The target is a DUF982 domain-containing protein from the Rhizobium/Agrobacterium group.

Target sequence: MTDEKPWKRPLTIAIGSVKYVVKSARDAAWLLADKWPVLTGDAFVRALKACAAVMEGKRGGGHARQALIAAARDANLQIEG

Starting nanobody, numbered sequentially along the chain: QVQLVESGGGLVQPGGRLRLSCAASGFTLRPELAQWYRQSPGTERELVAAIIISTGRTDYGDSVKGRFTISRDNAKTTVYLEMNSLKPEDTATYYCSAVYGSGQYWGRGTQVTVSS

Here is the predicted structure of the unmutated complex.
Amino acid sequence: MTDEKPWKRPLTIAIGSVKYVVKSARDAAWLLADKWPVLTGDAFVRALKACAAVMEGKRGGGHARQALIAAARDANLQIEG
Amino acid sequence: QVQLVESGGGLVQPGGRLRLSCAASGFTLRPELAQWYRQSPGTERELVAAIIISTGRTDYGDSVKGRFTISRDNAKTTVYLEMNSLKPEDTATYYCSAVYGSGQYWGRGTQVTVSS
Repeated sequence: MTDEKPWKRPLTIAIGSVKYVVKSARDAAWLLADKWPVLTGDAFVRALKACAAVMEGKRGGGHARQALIAAARDANLQIEG
Repeated sequence: QVQLVESGGGLVQPGGRLRLSCAASGFTLRPELAQWYRQSPGTERELVAAIIISTGRTDYGDSVKGRFTISRDNAKTTVYLEMNSLKPEDTATYYCSAVYGSGQYWGRGTQVTVSS
């Protein structure tokens, strides 16, 4: 697995009482798989696939970042960044 | 190409139970996310249950919470849907879906009919 370039503008996403700083598609994939509160939404599924597409070299890093923002909004999570 | 194969459907009386299975055909693959959907004629496909394969975390549609359980085997290559307290409104074709990396795959479906 090749190293992925960190995002220039990281996201901070609050889940419960914890704030998570997300700097890459890899970070985003982990957060979605490990901590995400809603696993049944279309936005969630699209975000998982977008992160993988970036890690596979099929999309630029912004693709995963945008998909993660959409999933966070769909899950009613606070986002900063 | 990954092909998903559902099994375990059938005819059951109200209040009965069934266990559906979903496995990849030909090769053992571990998906990141597996889901069960269902669809009755004239309706849109409804999400029933989801599981994150690596962690075992699950989520359910409101109509089946408390009655259905999604799970996976030790090898994390087969996904199950245990359906309890079945009602006539659960009658549908049930489809499994799996996410492998950036791709998503669907089975052909298995029929569940709940009728007296």

All structures and outcomes here are computed predictions, not laboratory measurements.

The first variant changes binder arginine 57 to glycine in CDR2. The arginine hydrogen-bonds to the backbone of target Ala33 and Trp36 and lies against Asp34, Lys35 and Leu39. Predicted affinity falls sharply, and the starting design remains the reference. No reliable binding pose emerges, which suggests that this side chain is an anchor.

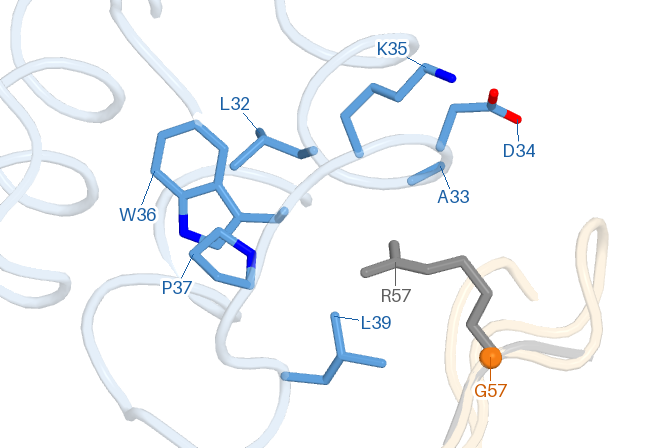
Arginine 57 (gray) to glycine (orange), overlaid on the reference pose, with target residues including Ala33, Asp34 and Trp36 in blue. Each close-up shows one of several predicted models, with close polar atoms joined by dashes; the text follows the consensus of the predictions, so the two can differ.

In CDR3, changing serine 102 to valine replaces a residue that sits against target Ala52 and Ala53 and hydrogen-bonds to Glu56 and Lys58. Predicted affinity is lower. Valine keeps the alanine contacts but loses the hydrogen bonds, probably for want of a hydroxyl.

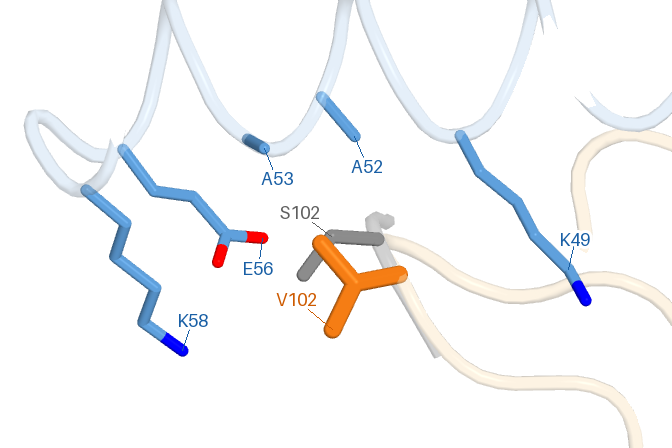
Serine 102 to valine, with target Ala52, Ala53, Glu56 and Lys58.

Next door, glycine 103 to isoleucine adds a side chain where there is no lasting target contact. Predicted affinity rises, and this variant becomes the reference. Ile103 only grazes target Lys58, while binder Leu33 gains contact with target Val45, so the benefit may be indirect.

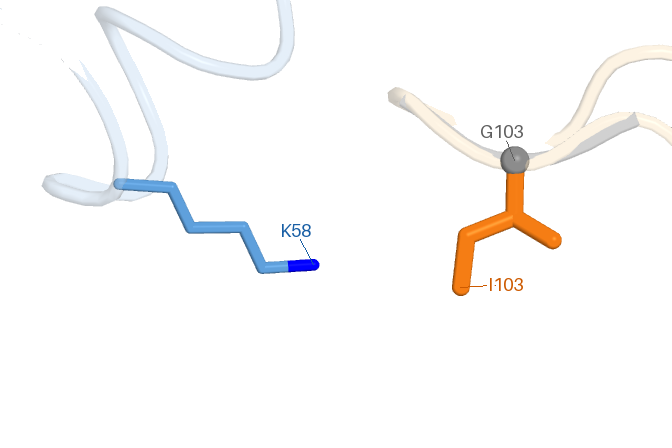
Glycine 103 to isoleucine, with target Lys58.

Glycine 101 to isoleucine alters a CDR3 residue that lightly brushes target Lys49, Ala52 and Glu56. The calculation strongly disfavors it. Isoleucine rests against Glu56, but binder Ser102 loses its backbone hydrogen bond to that residue and its bond to target Lys58, and binder Leu33 leaves target Val45. The added bulk appears to displace the loop.

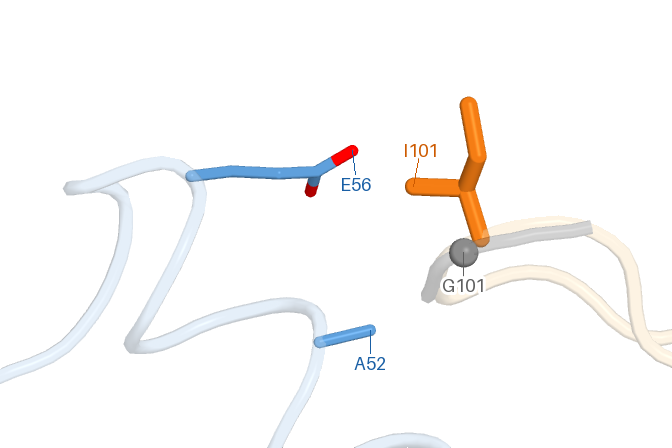
Glycine 101 to isoleucine, with target Ala52 and Glu56.

Serine 102 to tyrosine puts an aromatic ring in place of the binder's small hydrogen-bond partner for target Glu56 and Lys58. This is predicted to diminish binding. Tyrosine spreads over target Lys49, Ala52, Ala53, Glu56 and Lys58 without hydrogen-bonding, perhaps because its hydroxyl sits too far from the backbone.

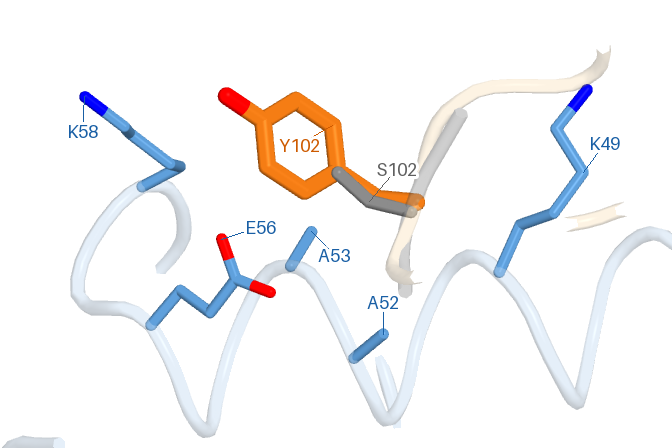
Serine 102 to tyrosine, with target Lys49, Ala52, Ala53, Glu56 and Lys58.

Serine 102 to glutamine offers the same target residues a longer, flexible polar group. Predicted affinity is much lower. Glutamine keeps the alanine contacts and a hydrogen bond to target Glu56, but the backbone bond and the bond to Lys58 disappear. Binder Val99 now meets target Lys49, and binder Leu33 loses target Val45. Polarity alone seems unable to replace serine's geometry.

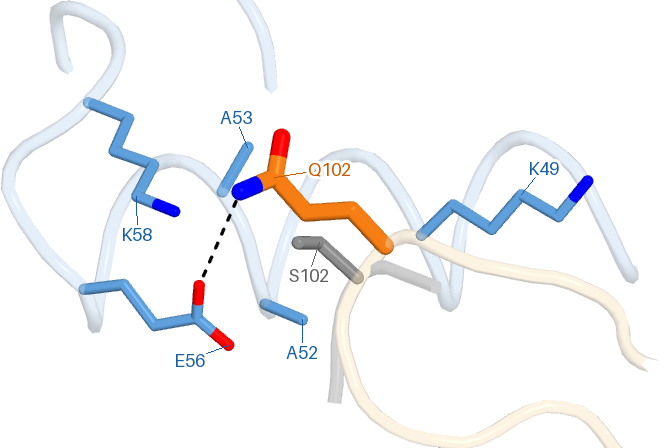
Serine 102 to glutamine, with target Ala52, Ala53, Glu56 and Lys58.

The next variant combines leucine 33 to threonine in CDR1 with alanine 50 to glutamate and isoleucine 52 to phenylalanine in CDR2. Together, the original residues cover a hydrophobic target patch of Ala33, Leu39, Phe44, Val45 and Leu48. Predicted affinity falls steeply, and the binder cannot be placed with confidence. Polarity, charge and extra bulk could each disturb this patch, but their effects cannot be separated.

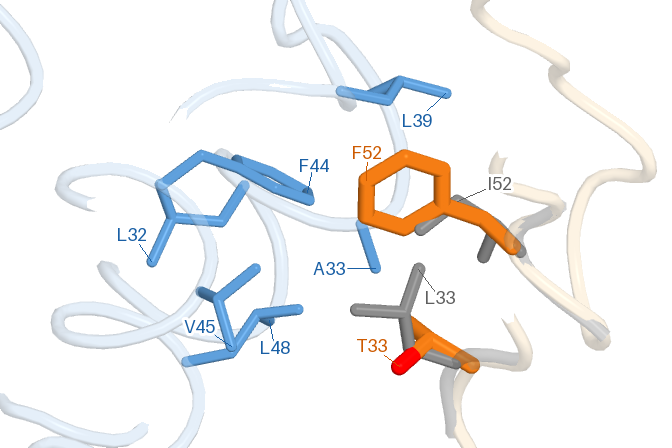
Leucine 33 to threonine and isoleucine 52 to phenylalanine, overlaid on the reference pose, with target Leu39, Phe44 and Leu48.

Glycine 101 to arginine brings a positive charge to the binder position that skims target Lys49, Ala52 and Glu56. The change is disfavored by the calculation. Arginine lies against Glu56 without forming a salt bridge, binder Ser102 loses its bond to target Lys58, and binder Leu33 loses target Val45. As with isoleucine, a side chain here seems to unsettle the neighboring serine.

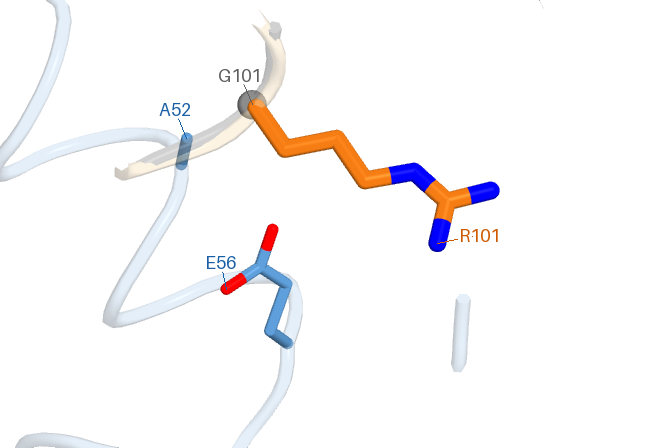
Glycine 101 to arginine, with target Ala52 and Glu56.

Serine 102 to glycine removes the binder side chain nestled among target Ala52, Ala53, Glu56 and Lys58. Predicted affinity is far lower. Only faint contact with target Lys49, Ala52 and Glu56 remains, implying that serine contributes more than small size.

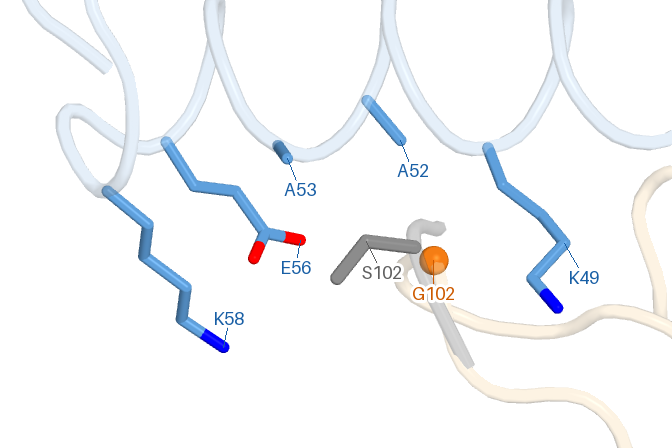
Serine 102 to glycine, with target Lys49, Ala52 and Glu56.

Back in CDR2, threonine 55 to asparagine changes a residue in marginal contact with target Ala33 and Asp34. It is predicted to boost binding and joins Ile103 in the reference. Asn55 hydrogen-bonds to the backbone of target Ala33, likely because its amide reaches farther than threonine's hydroxyl.

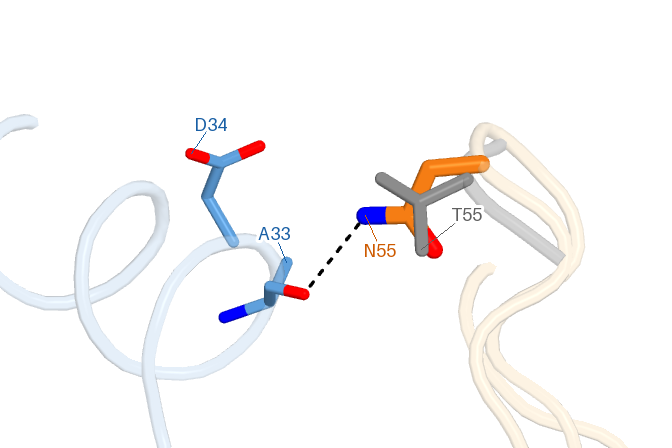
Threonine 55 to asparagine, with target Ala33 and Asp34.

Threonine 28 to asparagine affects a CDR1 position with no persistent target contact. Predicted affinity is essentially unchanged, and the reference keeps threonine. Asparagine does not engage the target either, which fits the neutral result.

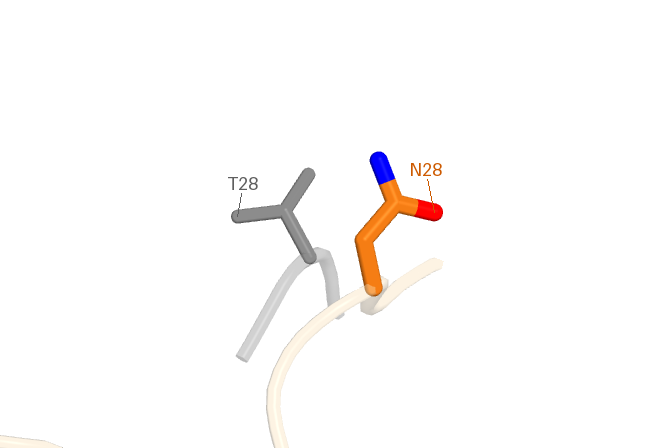
Threonine 28 to asparagine, with no target residue near enough to show.

Another variant joins arginine 57 to tryptophan, glycine 101 to histidine and glutamine 104 to tryptophan. In the current reference, binder Arg57 bonds to the backbone of target Ala33, Asp34 and Trp36. In CDR3, Gly101 brushes target Lys49, Ala52 and Glu56, and Gln104 leans on target Lys49. The combination is heavily disfavored by the calculation and yields no dependable pose. Earlier results make positions 57 and 101 plausible causes, while the effect of Trp104 is unknown.

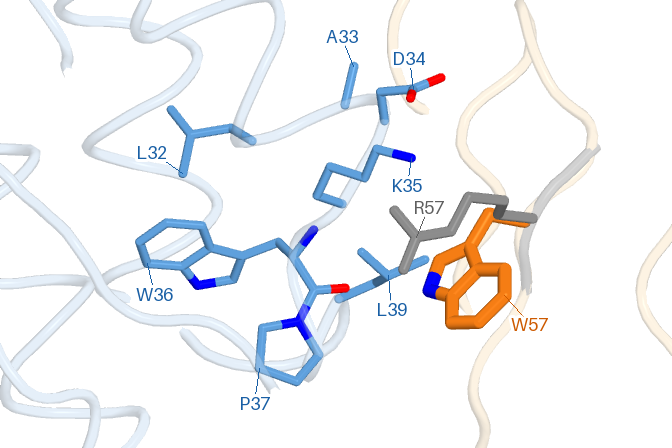
Arginine 57 to tryptophan, overlaid on the reference pose, with target Ala33, Asp34 and Trp36.

Arginine 57 to isoleucine, aspartate 59 to tyrosine and serine 102 to lysine also come together. Asp59, in CDR2, hydrogen-bonds to target Thr40 and the Leu39 backbone, while the arginine holds the target backbone around Asp34 and the serine holds target Glu56 and Lys58. Predicted affinity falls a long way. No convincing complex forms, plausibly because polar anchors in both loops are replaced at once.

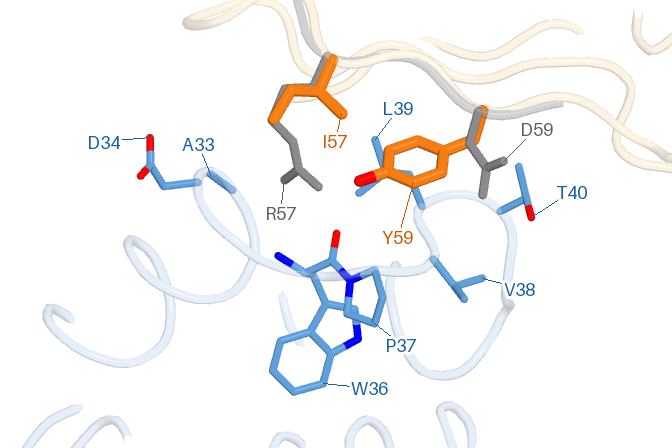
Arginine 57 to isoleucine and aspartate 59 to tyrosine, overlaid on the reference pose, with target Trp36, Leu39 and Thr40.

Arginine 57 to lysine retains the charge of the binder residue that bonds to target Ala33, Asp34 and Trp36. Predicted affinity is lower. Lysine still reaches the Asp34 and Trp36 backbone but loses the Ala33 bond and arginine's packing, and binder Leu33 parts from target Val45. Arginine's flat guanidinium group, with its several donors, probably matters beyond its charge.

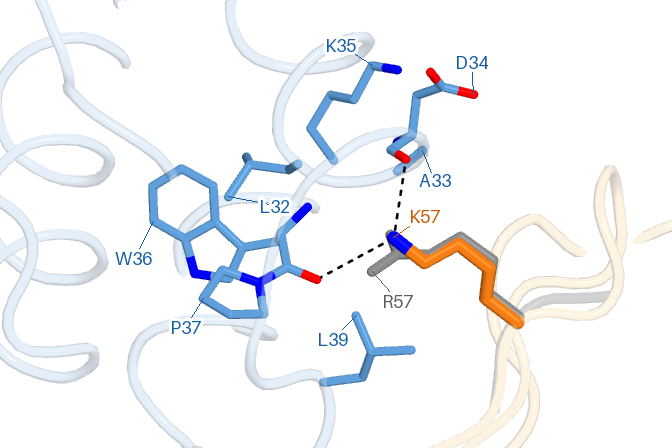
Arginine 57 to lysine, with target Ala33, Asp34, Trp36 and Leu39.

Alanine 50 to valine enlarges a CDR2 side chain that touches target Leu39. This is predicted to diminish binding greatly. The pose shifts and Val50 finds no stable contact. Binder Leu33 loses target Phe44 and Val45, and binder Arg57 loses target Lys35. The site apparently has little room beyond a methyl group.

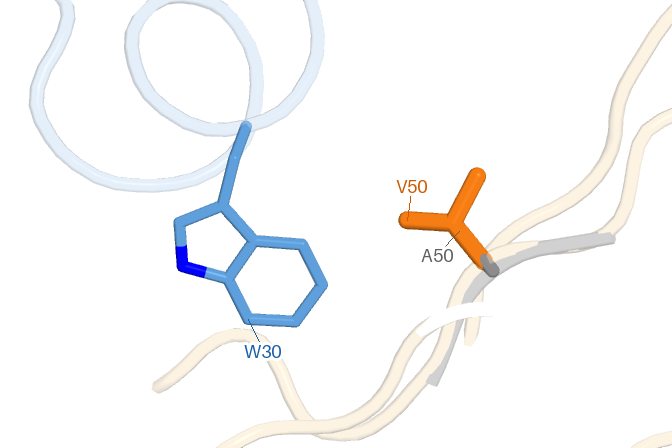
Alanine 50 to valine, with the reference binder overlaid on the new pose and target Trp30 shown.

Leucine 29 to isoleucine and glutamate 32 to valine in CDR1 accompany tyrosine 100 to alanine in CDR3. None of the old residues touches the target consistently. Predicted affinity is higher, and all three changes enter the reference. Val32 meets target Leu48, Ile29 and Ala100 make no steady contact, and binder Leu33 loses target Val45. The new hydrophobic contact may explain the gain, but no variant isolates it.

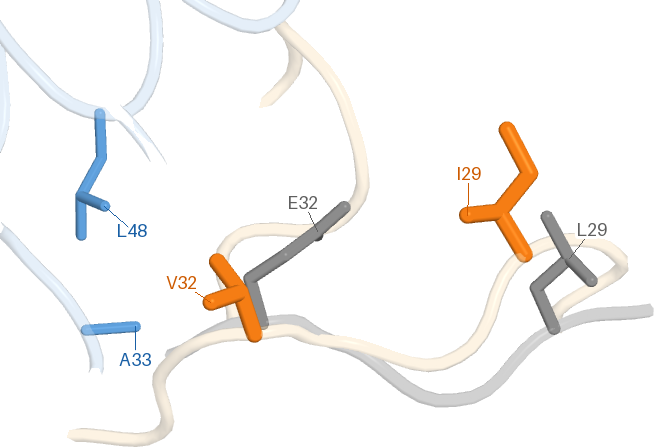
Glutamate 32 to valine and leucine 29 to isoleucine, with target Ala33 and Leu48.

Alanine 50 to tyrosine, asparagine 55 to aspartate and valine 99 to glycine change binder residues that, respectively, touch target Leu39, bond to the Ala33 backbone and graze Val45 and Lys49. The calculation strongly disfavors this variant. The binder adopts a different pose, with Tyr50 against target Trp30 and Ala33, Asp55 disengaged and Gly99 just reaching target Leu39. Crowding at position 50 would fit the valine result, although the other changes may contribute.

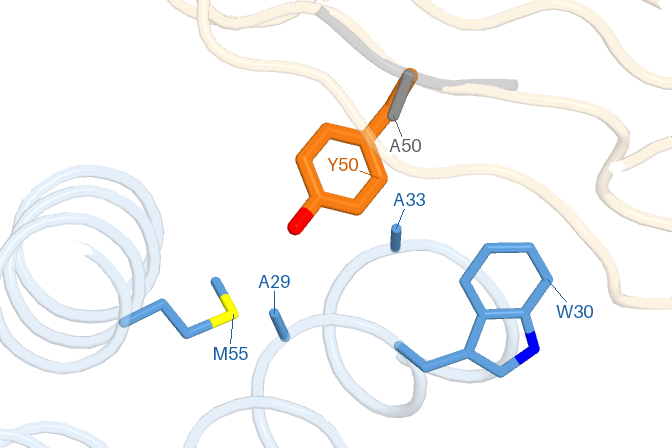
Alanine 50 to tyrosine, with the reference binder overlaid on the new pose near target Trp30 and Ala33.

Asparagine 55 to glutamate exchanges the binder amide bonded to the target Ala33 backbone for a longer, acidic side chain. Predicted affinity falls. Glu55 lies against target Asp34 and lacks the backbone bond, while binder Ile52 loses target Ala33 and binder Arg57 no longer packs against Asp34. Repulsion between the carboxylates and the loss of a donor are likely causes.

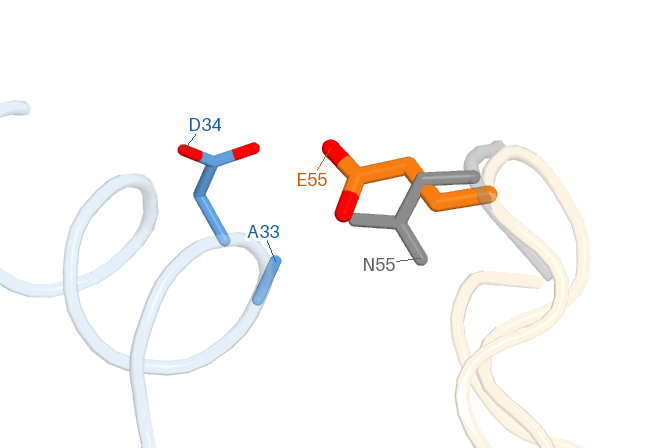
Asparagine 55 to glutamate, with target Ala33 and Asp34.

The best design carries Ile29, Val32, Asn55, Ala100 and Ile103. Its interface is confidently modelled, and its predicted affinity is much higher than that of the start.

Final sequence: QVQLVESGGGLVQPGGRLRLSCAASGFTIRPVLAQWYRQSPGTERELVAAIIISNGRTDYGDSVKGRFTISRDNAKTTVYLEMNSLKPEDTATYYCSAVAGSIQYWGRGTQVTVSS

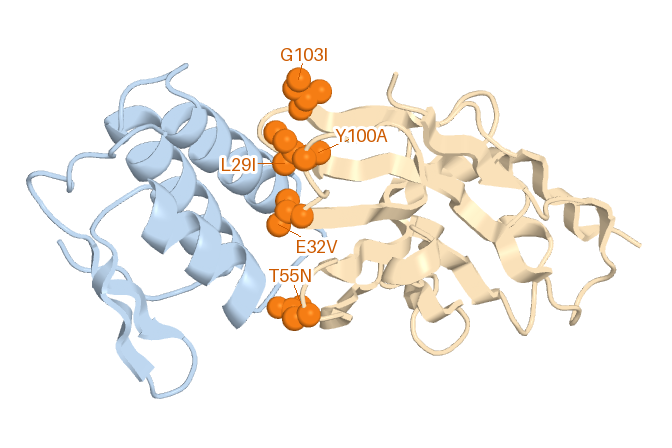
The final complex, with the target pale blue, the binder pale orange and side chains that differ from the start as orange spheres.

The predictions favor a binder that pairs a snug hydrophobic surface with precise hydrogen bonds. Binder Val32, Leu33, a small Ala50 and Ile52 cover target Ala33, Leu39, Phe44 and Leu48, while framework Leu47 rests on target Thr40 and CDR3 Gln104 on target Lys49. In CDR2, a neutral amide at 55, arginine at 57 and aspartate at 59 engage the target backbone between Ala33 and Leu39, although Asp59 is never changed alone. In CDR3, the calculation prefers glycine at 101, serine at 102 to bond with target Glu56 and Lys58, and isoleucine over glycine at 103. It disfavors extra bulk at binder positions 50 and 101, an acid at 55 beside target Asp34, and every tested replacement of Arg57 or Ser102, even those that preserve charge or polarity.